The starting design is a nanobody set against a YlxR domain-containing protein from Spiroplasma.

Target sequence: MIKKKEVLRKDIATGKMFPRNFLTRIVKNKKGEISVDLSYKAHGKGVYILLNEVSIKKLIQKSLLDRAYRTSINKNVYQKIEEELLALLKNE

Starting nanobody, numbered sequentially along the chain: QVQLQESGGGLVQAGSSLRLACAATGSFFGIPKTGWYRQAPGKQRGMVAIIYRLRRIKYADSVKGRFTISRDNAKNTVYLQMNSLKPEDTATYYCHAVALLDVGGEIDLRPYWGQGTQVTVSS

Predicted structure:
């Protein structure tokens, strides 16, 4: 039986490549709106992060969305994303 | 380090139900993937059900509609509810998890296996 090829994506917190199934997608749509994308199918530019408290803290402290999207991202967006990611940790 | 302890196996009649549990203990940030695999004597170990973080779930075709995988995050436990059991479900059932932990000062993923629990379904 042929093994299914795994799709790898970079985790923006560590810079390492992991199978996409282990990562949480954050998407920026063409209107510039940024959100957590649980479907992996939302239209827009996706970036990926391993979901844990350490990586979430680093995302905020090191402004990793600014780096990933190559633009300045408003603090209110970071607060929204942080809240969404922390909520996912609670509901796991 | 992570330890997986399986429970809930046994000998049952065809048509019966069993619930397997896989409890994770140890030091980890999270467990983004847990699955159940089974192996009958003389067969290769095969996937039964996988639950990823955020409730994304996969099943083997042979168990769809009969088996349900679920997670209780408060107990760090993943369950496999097995309904309408058949003799062909007879196997050793293994829990497999990919844990997120600190490896040498860096966050990484590591796989772990349980020791297995026997499920025997008689006709």
């Amino acid at each position: 039986m042929i093994k299914k090829k795994e799709v790898l994506r970079k985790d923006i917190a560590t810079g390492k490549m992991f199978p996409r199934n282990f990562l949480t997608r954050i998407v920026k749509n063409k209107k510039g709106e940024i959100s957590v994308d649980l479907s992996y199918k939302a239209h827009g530019k996706g970036v990926y992060i391993l979901l844990n408290e350490v990586s979430i803290k680093k995302l905020i402290q090191k402004s990793l969305l600014d780096r990933a999207y190559r633009t300045s991202i408003n603090k209110n967006v970071y607060q929204k994303i942080e809240e969404e990611l922390l909520a996912l940790l609670k509901n796991e | 380090q992570v330890q997986l302890q399986e429970s809930g196996g046994g000998l049952v009649q065809a048509g019966s139900s069993l619930r397997l549990a896989c409890a994770a203990t140890g030091s980890f940030f999270g467990i983004p993937k847990t699955g159940w695999y089974r192996q009958a004597p003389g067969k290769q170990r095969g996937m039964v059900a996988i639950i990823y973080r955020l409730r994304r779930i996969k099943y083997a075709d042979s168990v769809k509609g009969r088996f349900t995988i679920s997670r209780d995050n408060a107990k760090n436990t993943v369950y496999l509810q097995m309904n309408s059991l058949k003799p062909e479900d007879t196997a050793t059932y293994y829990c497999h998890a990919v844990a997120l932990l600190d490896v040498g000062g860096e966050i990484d993923l590591r796989p772990y296996w349980g020791q297995g629990t026997q499920v025997t379904v008689s006709s």

The binder's P32, K33, V98 and L109 gather around the target's helical F22. CDR2 runs from the target's N21 to L88 and the terminal E92, which forms a salt bridge with binder R53. CDR3 covers the target's F18, L50, N52 and V54, and its D108 pairs with target K16.

Every structure and binding effect here is computed, not measured. Each mutant changes the binder and is compared with the parent sequence, the best design up to that point.

## Mutant 1: I107L

I107L leaves predicted binding essentially unchanged. Like isoleucine, leucine rests against the target's V54, and its backbone adds a hydrogen bond to target K16. Elsewhere, binder R56 loses its bond to the backbone of target N21, and binder L100 leaves target L50. These changes may cancel out, and the parent sequence stays.

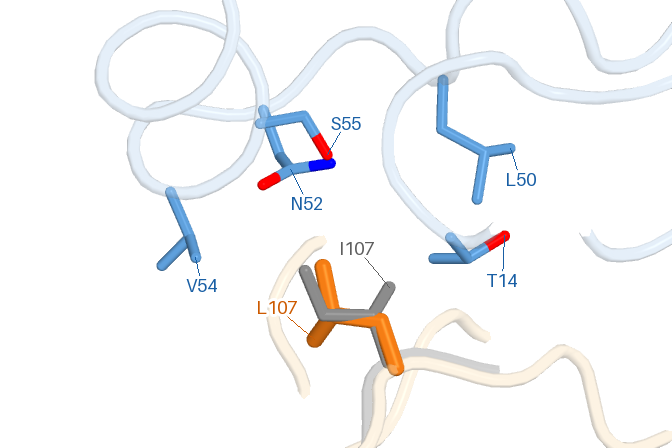
I107L beside target T14, L50, N52, V54 and S55, with the old side chain gray, the new one orange and target residues blue. These views use one predicted model apiece and draw its polar contacts as dashes; the text counts only contacts that most of the models share.

## Mutant 2: Y52R/L100F

Y52R/L100F comes out behind in the prediction. The tyrosine lay against the target's N21, while arginine finds no steady partner. Phenylalanine trades the leucine's contacts with target L50 and N52 for F18, P19 and F22, and the nanobody binds in a different pose. The ring may be too bulky for the original site, though either mutation could be responsible.

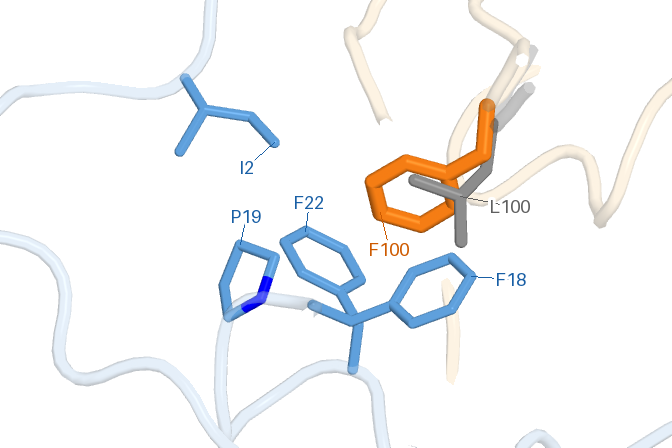
L100F with target I2, F18, P19 and F22, the old binder laid onto the new pose.

## Mutant 3: T34M/R56I

With T34M/R56I, predicted binding is about the same. Binder position 34 has no lasting target contact as either residue. Isoleucine gives up the arginine's hydrogen bonds to target N21 and only grazes N21 and Y40, so those bonds seem dispensable here. Neither mutation is kept.

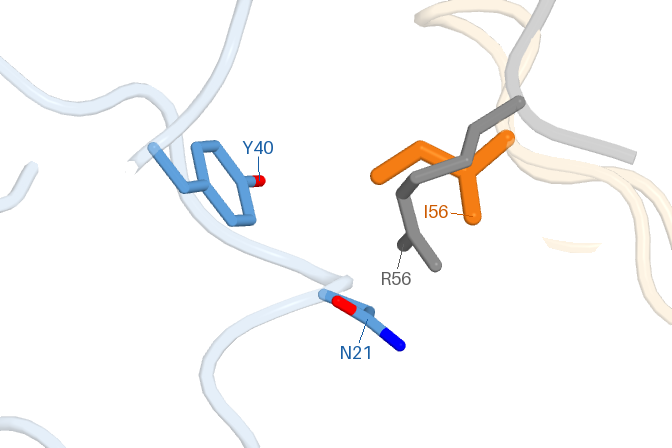
R56I near target N21 and Y40.

## Mutant 4: V98I

V98I makes no real difference to predicted binding. Both side chains touch the target's F22, and the extra carbon finds no new partner. Valine stays.

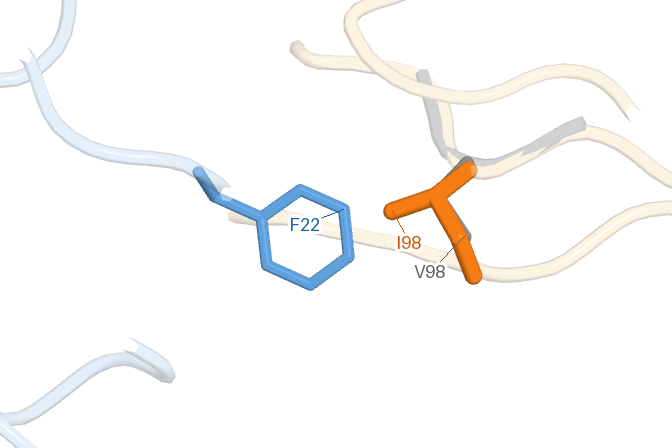
V98I next to target F22.

## Mutant 5: R53Y/I107L

R53Y/I107L is a predicted gain. Tyrosine gives up the arginine's salt bridge to target E92 and hydrogen bond to the L51 backbone, and lies against both residues instead. L107 again touches target V54 and bonds to the K16 backbone, while binder R56 moves its backbone bond from target N21 to L38 and engages Y40.

Since I107L alone was neutral, the gain probably comes from tyrosine or from the pairing. Covering target L51 may be worth more than a salt bridge to a chain end. Both mutations enter the parent sequence.

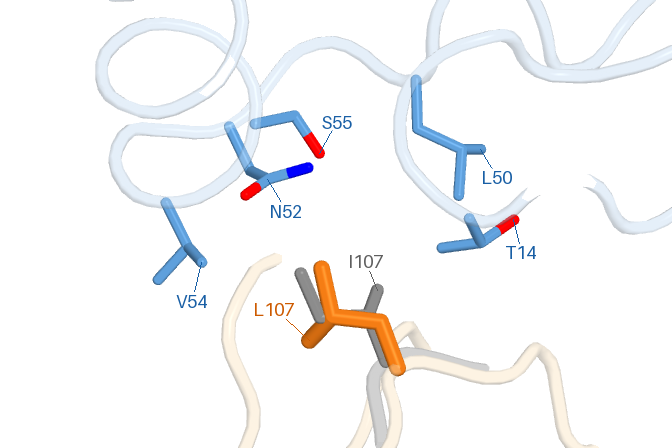
I107L among target T14, L50, N52, V54 and S55.

## Mutant 6: L107V/D108H

L107V/D108H is predicted to diminish binding sharply. In the parent sequence, L107 touches target V54 and D108 pairs with target K16. Valine is shorter and histidine lacks the negative charge, so both contacts could suffer. The mutant has no reliable pose, however, leaving the cause open.

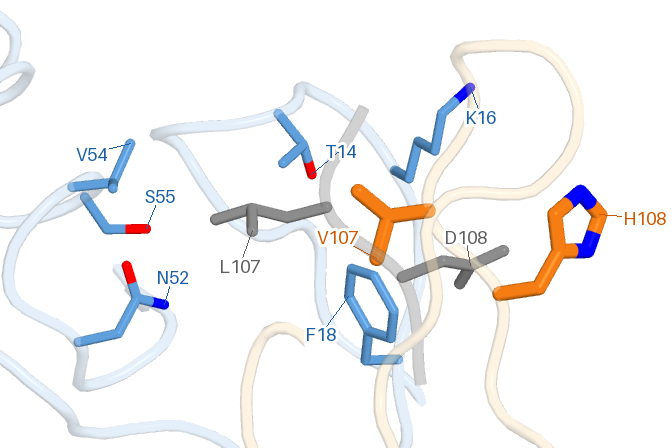
L107V/D108H with target T14, K16, F18, N52, V54 and S55.

## Mutant 7: Y52S/K58N

Y52S/K58N comes out level in the prediction. Serine loses the tyrosine's contacts with target N21 and F22, and asparagine loses the lysine's faint touch on N21. New hydrogen bonds, from binder Y53 to target T24 and from binder R55 to the target's N91 backbone, may compensate. The parent sequence is retained.

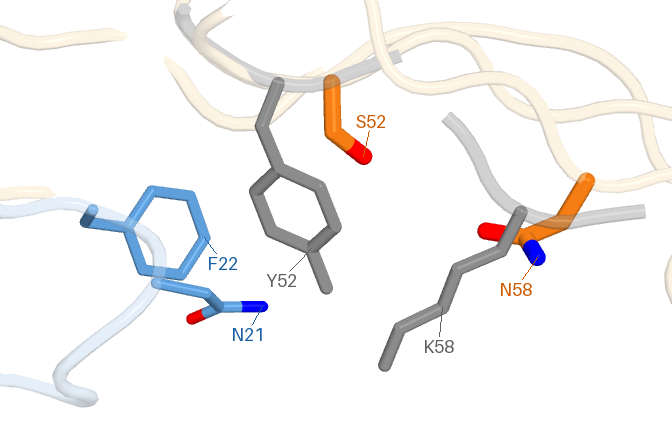
Y52S/K58N near target N21 and F22.

## Mutant 8: K33R/Y53E

K33R/Y53E brings a large predicted loss. K33 lay against target F22, and Y53 against target L51 and E92, but no dependable pose emerges for their replacements. Glutamate would put a negative charge beside a leucine and another acid, a plausible problem, although the bulkier arginine may also contribute.

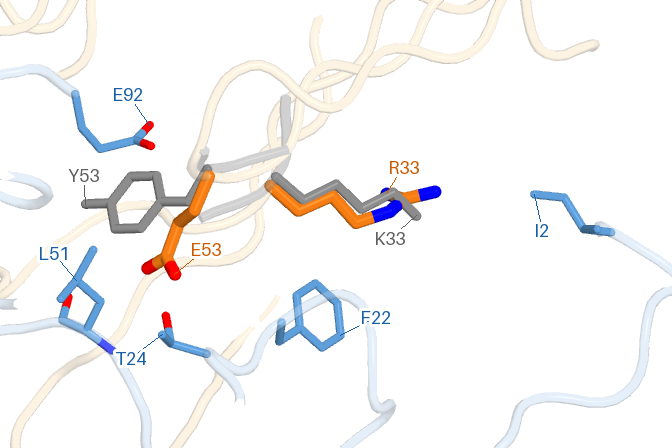
K33R/Y53E with target I2, F22, T24, L51 and E92.

## Mutant 9: Y53I/L54H

Y53I/L54H is predicted to boost binding. Isoleucine keeps the tyrosine's contacts with target L51 and E92 and also reaches F22. Histidine preserves the leucine's packing against target L38 and L88 and its backbone bond to E92, while adding side-chain hydrogen bonds to T24 and E92.

A ring that can both pack and hydrogen-bond seems well suited to this mixed patch, but the two mutations cannot be credited separately. Both are carried forward.

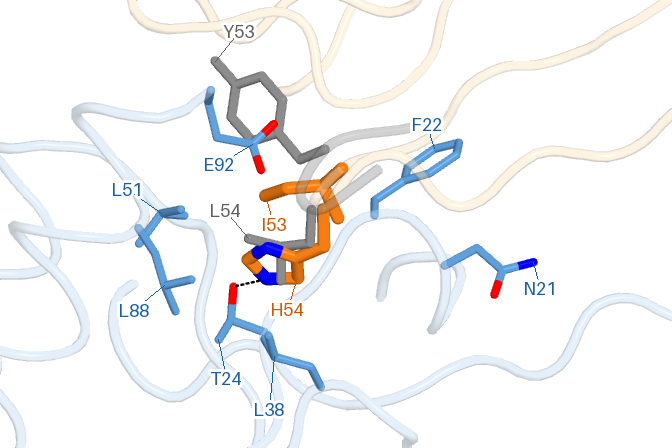
Y53I/L54H among target N21, F22, T24, L38, L51, L88 and E92.

## Mutant 10: L107V

With L107V alone, predicted binding is greatly reduced. Valine keeps the backbone bond to target K16 but touches T14 instead of V54. The pose shifts, binder F29 also leaves target V54, and binder H54 loses target T24.

Leucine and isoleucine both reach V54, so valine is probably just too short. This mutation could also account for much of the loss in mutant 6.

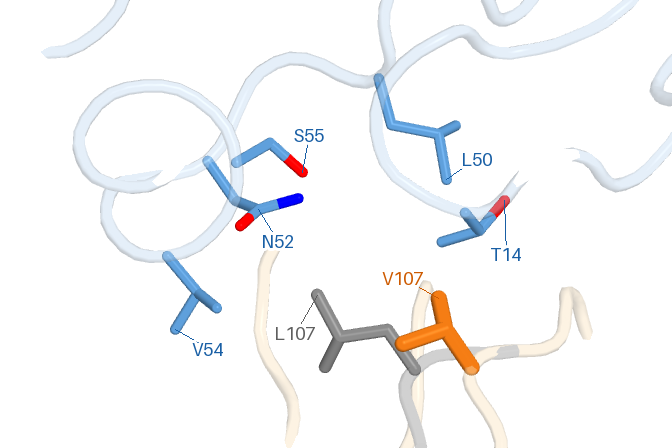
L107V with target T14, L50, N52, V54 and S55.

## Mutant 11: K58N/L100I

K58N/L100I falls far behind in the prediction. Neither residue at binder position 58 holds a target contact. Isoleucine at 100 keeps target L50 but exchanges N52 for F18, and the pose moves, separating binder H54 from target T24 and L38. K58N was tolerated in mutant 7, so the altered branching at 100 is the likelier cause, though it is not tested alone.

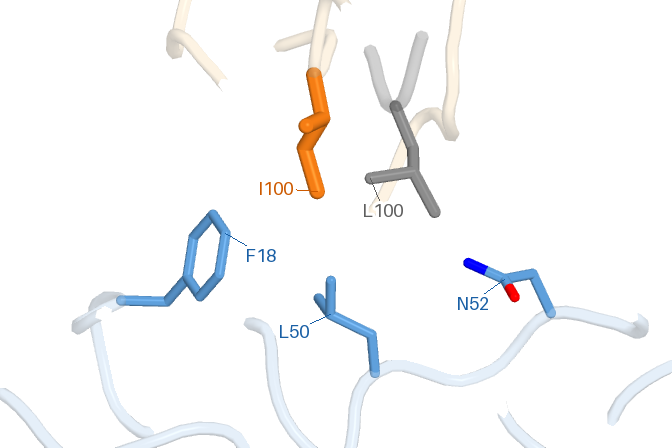
L100I beside target F18, L50 and N52.

## Mutant 12: L109I

L109I comes out ahead in the prediction. Isoleucine stays against the target's F18 and F22 and drops the leucine's contact with L50. The contacts do not explain the gain, though branching closer to the backbone may fit these rings better. I109 joins the parent sequence.

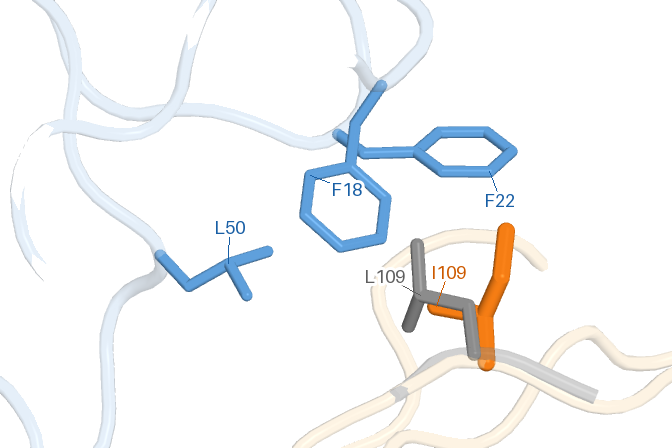
L109I with target F18, F22 and L50.

## Mutant 13: P32T/L107Y

For P32T/L107Y, the predicted loss is large. Threonine keeps the proline's contact with target F22 and adds a hydrogen bond to the N21 backbone. Tyrosine abandons target V54 and the K16 backbone for L8, F18 and P19, and the nanobody shifts. The ring may not fit where leucine did, but losing proline's rigidity could matter too.

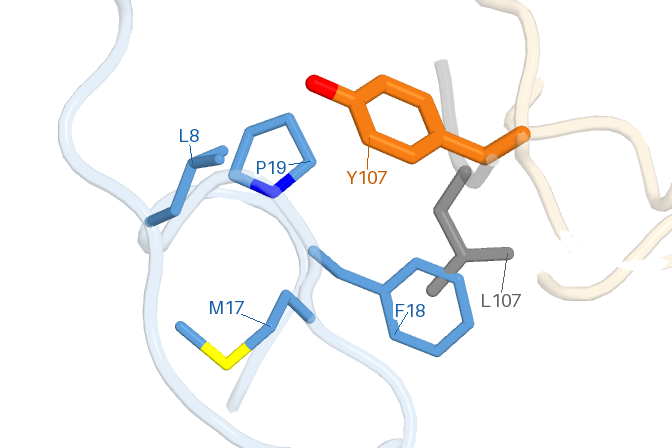
L107Y with target L8, M17, F18 and P19, the old binder laid onto the new pose.

## Mutant 14: L107V/I109K

L107V/I109K strongly reduces predicted binding. Valine leaves target V54 for K16 and F18. Lysine keeps target F22, loses F18 and forms a salt bridge with E6 in a displaced pose. Because L107V is so costly alone, this says little about lysine, except that its salt bridge brings no rescue.

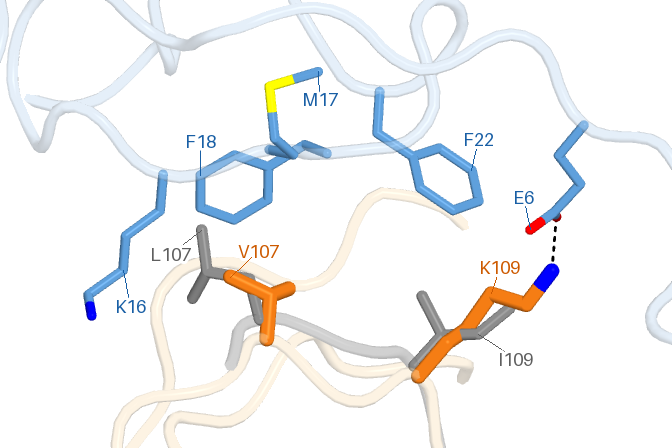
L107V/I109K with target E6, K16, M17, F18 and F22, the old binder laid onto the new pose.

## Mutant 15: I53F/R56L

I53F/R56L lands well behind the parent sequence in the prediction. Phenylalanine holds target L51 but exchanges F22 and E92 for L89. Leucine touches target N21, giving up the arginine's hydrogen bond and packing with Y40. Binder H54 is also drawn away from target T24, L38 and L88.

Earlier designs accepted a ring at 53 and a nonpolar residue at 56, so the trouble may lie in disturbing the newer H54 arrangement.

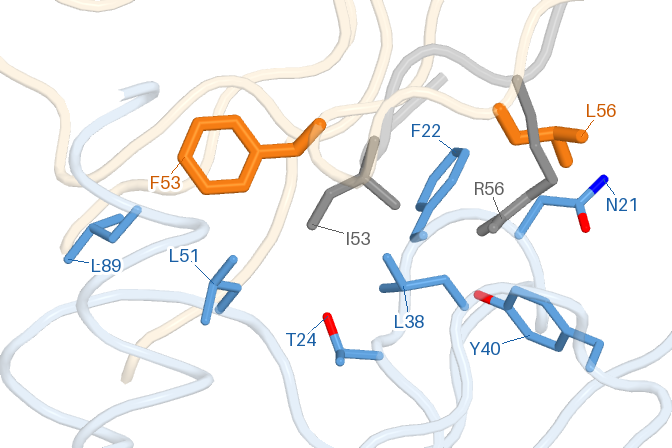
I53F/R56L among target N21, F22, T24, L38, Y40, L51 and L89.

## Mutant 16: I53S/D108L

I53S/D108L produces a steep predicted loss. Serine only brushes target F22 and L51, which isoleucine covered, and leucine loses the aspartate's salt bridge to target K16 without finding another partner. The pose shifts, and binder H54 again leaves its site. Lost packing and lost charge are both plausible causes.

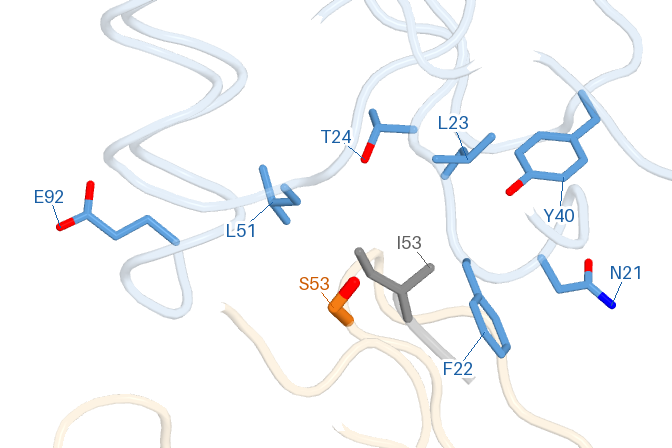
I53S with target N21, F22, L23, T24, Y40, L51 and E92.

## Mutant 17: I109V

Predicted binding holds steady with I109V. Valine touches the target's F18 and F22 just as isoleucine does, which fits the idea that branching matters more than length here. The parent sequence keeps I109.

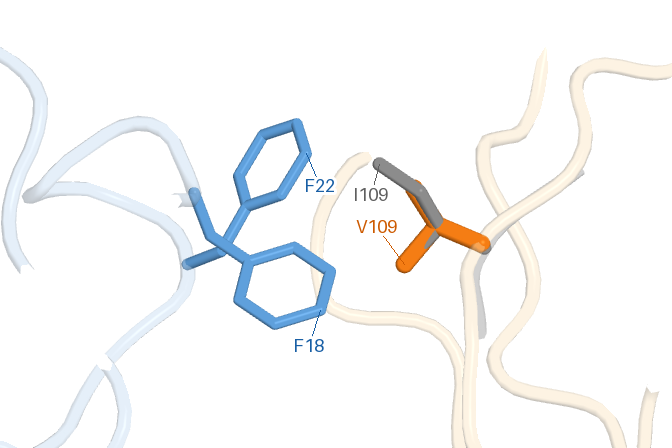
I109V against target F18 and F22.

## Mutant 18: P32I/I109T

P32I/I109T is predicted to weaken binding substantially. Isoleucine at 32 still touches target F22, while threonine at 109 keeps F18 but loses F22. Threonine is shaped much like the tolerated valine, so its hydroxyl may be unwelcome beside these aromatic rings. Replacing proline could equally have unsettled CDR1.

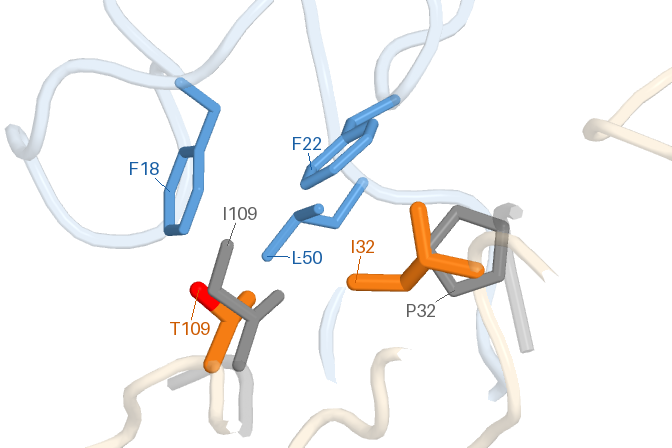
P32I/I109T with target F18, F22 and L50.

## What this target wants from a binder

The best design is mutant 12, which carries R53I/L54H/I107L/L109I. It comes out far ahead of the start in the prediction, with a confidently modelled interface.

Final sequence: QVQLQESGGGLVQAGSSLRLACAATGSFFGIPKTGWYRQAPGKQRGMVAIIYIHRRIKYADSVKGRFTISRDNAKNTVYLQMNSLKPEDTATYYCHAVALLDVGGELDIRPYWGQGTQVTVSS

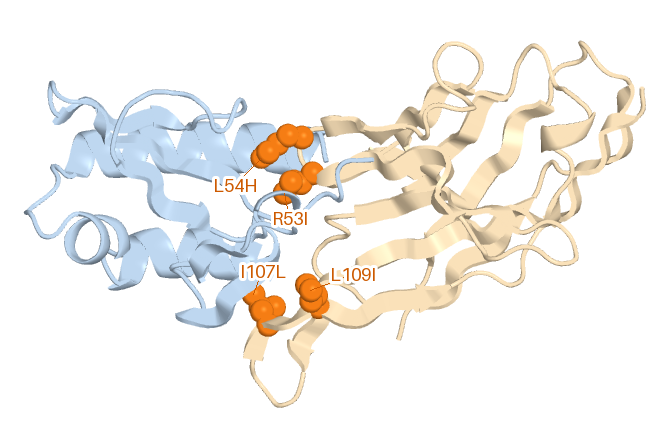
The final complex, with the target pale blue, the binder pale orange and side chains that differ from the start as orange spheres.

The predictions favor close, largely nonpolar packing around the target's F22, supplied by binder P32, K33, Y52, I53, V98 and I109. The clearest preferences are in CDR3. Position 109 does best with isoleucine or valine against target F18 and F22, and position 107 with leucine or isoleucine, long enough to reach target V54 alongside binder F29. Leucine at 100 covers target L50 and N52, and both mutants replacing it fall behind.

In CDR2, the favored pair is isoleucine at 53, against target F22 and L51, and histidine at 54, packing against target L38 and L88 while bonding to T24. Polar contacts complete the interface: binder R56 meets target Y40, binder R55, R71 and N73 hold the target's N91 and E92, and binder E106 and D108 pair with target K16.

The firmest thing to avoid is valine at 107. The predictions also discourage aromatic rings at 100 or 107, serine or glutamate at 53, polar residues at 109, and removing P32 or the charge at 108, though these warnings all come from double mutants. New contacts alone are a poor guide, since mutants that gain them by shifting the pose consistently show predicted losses.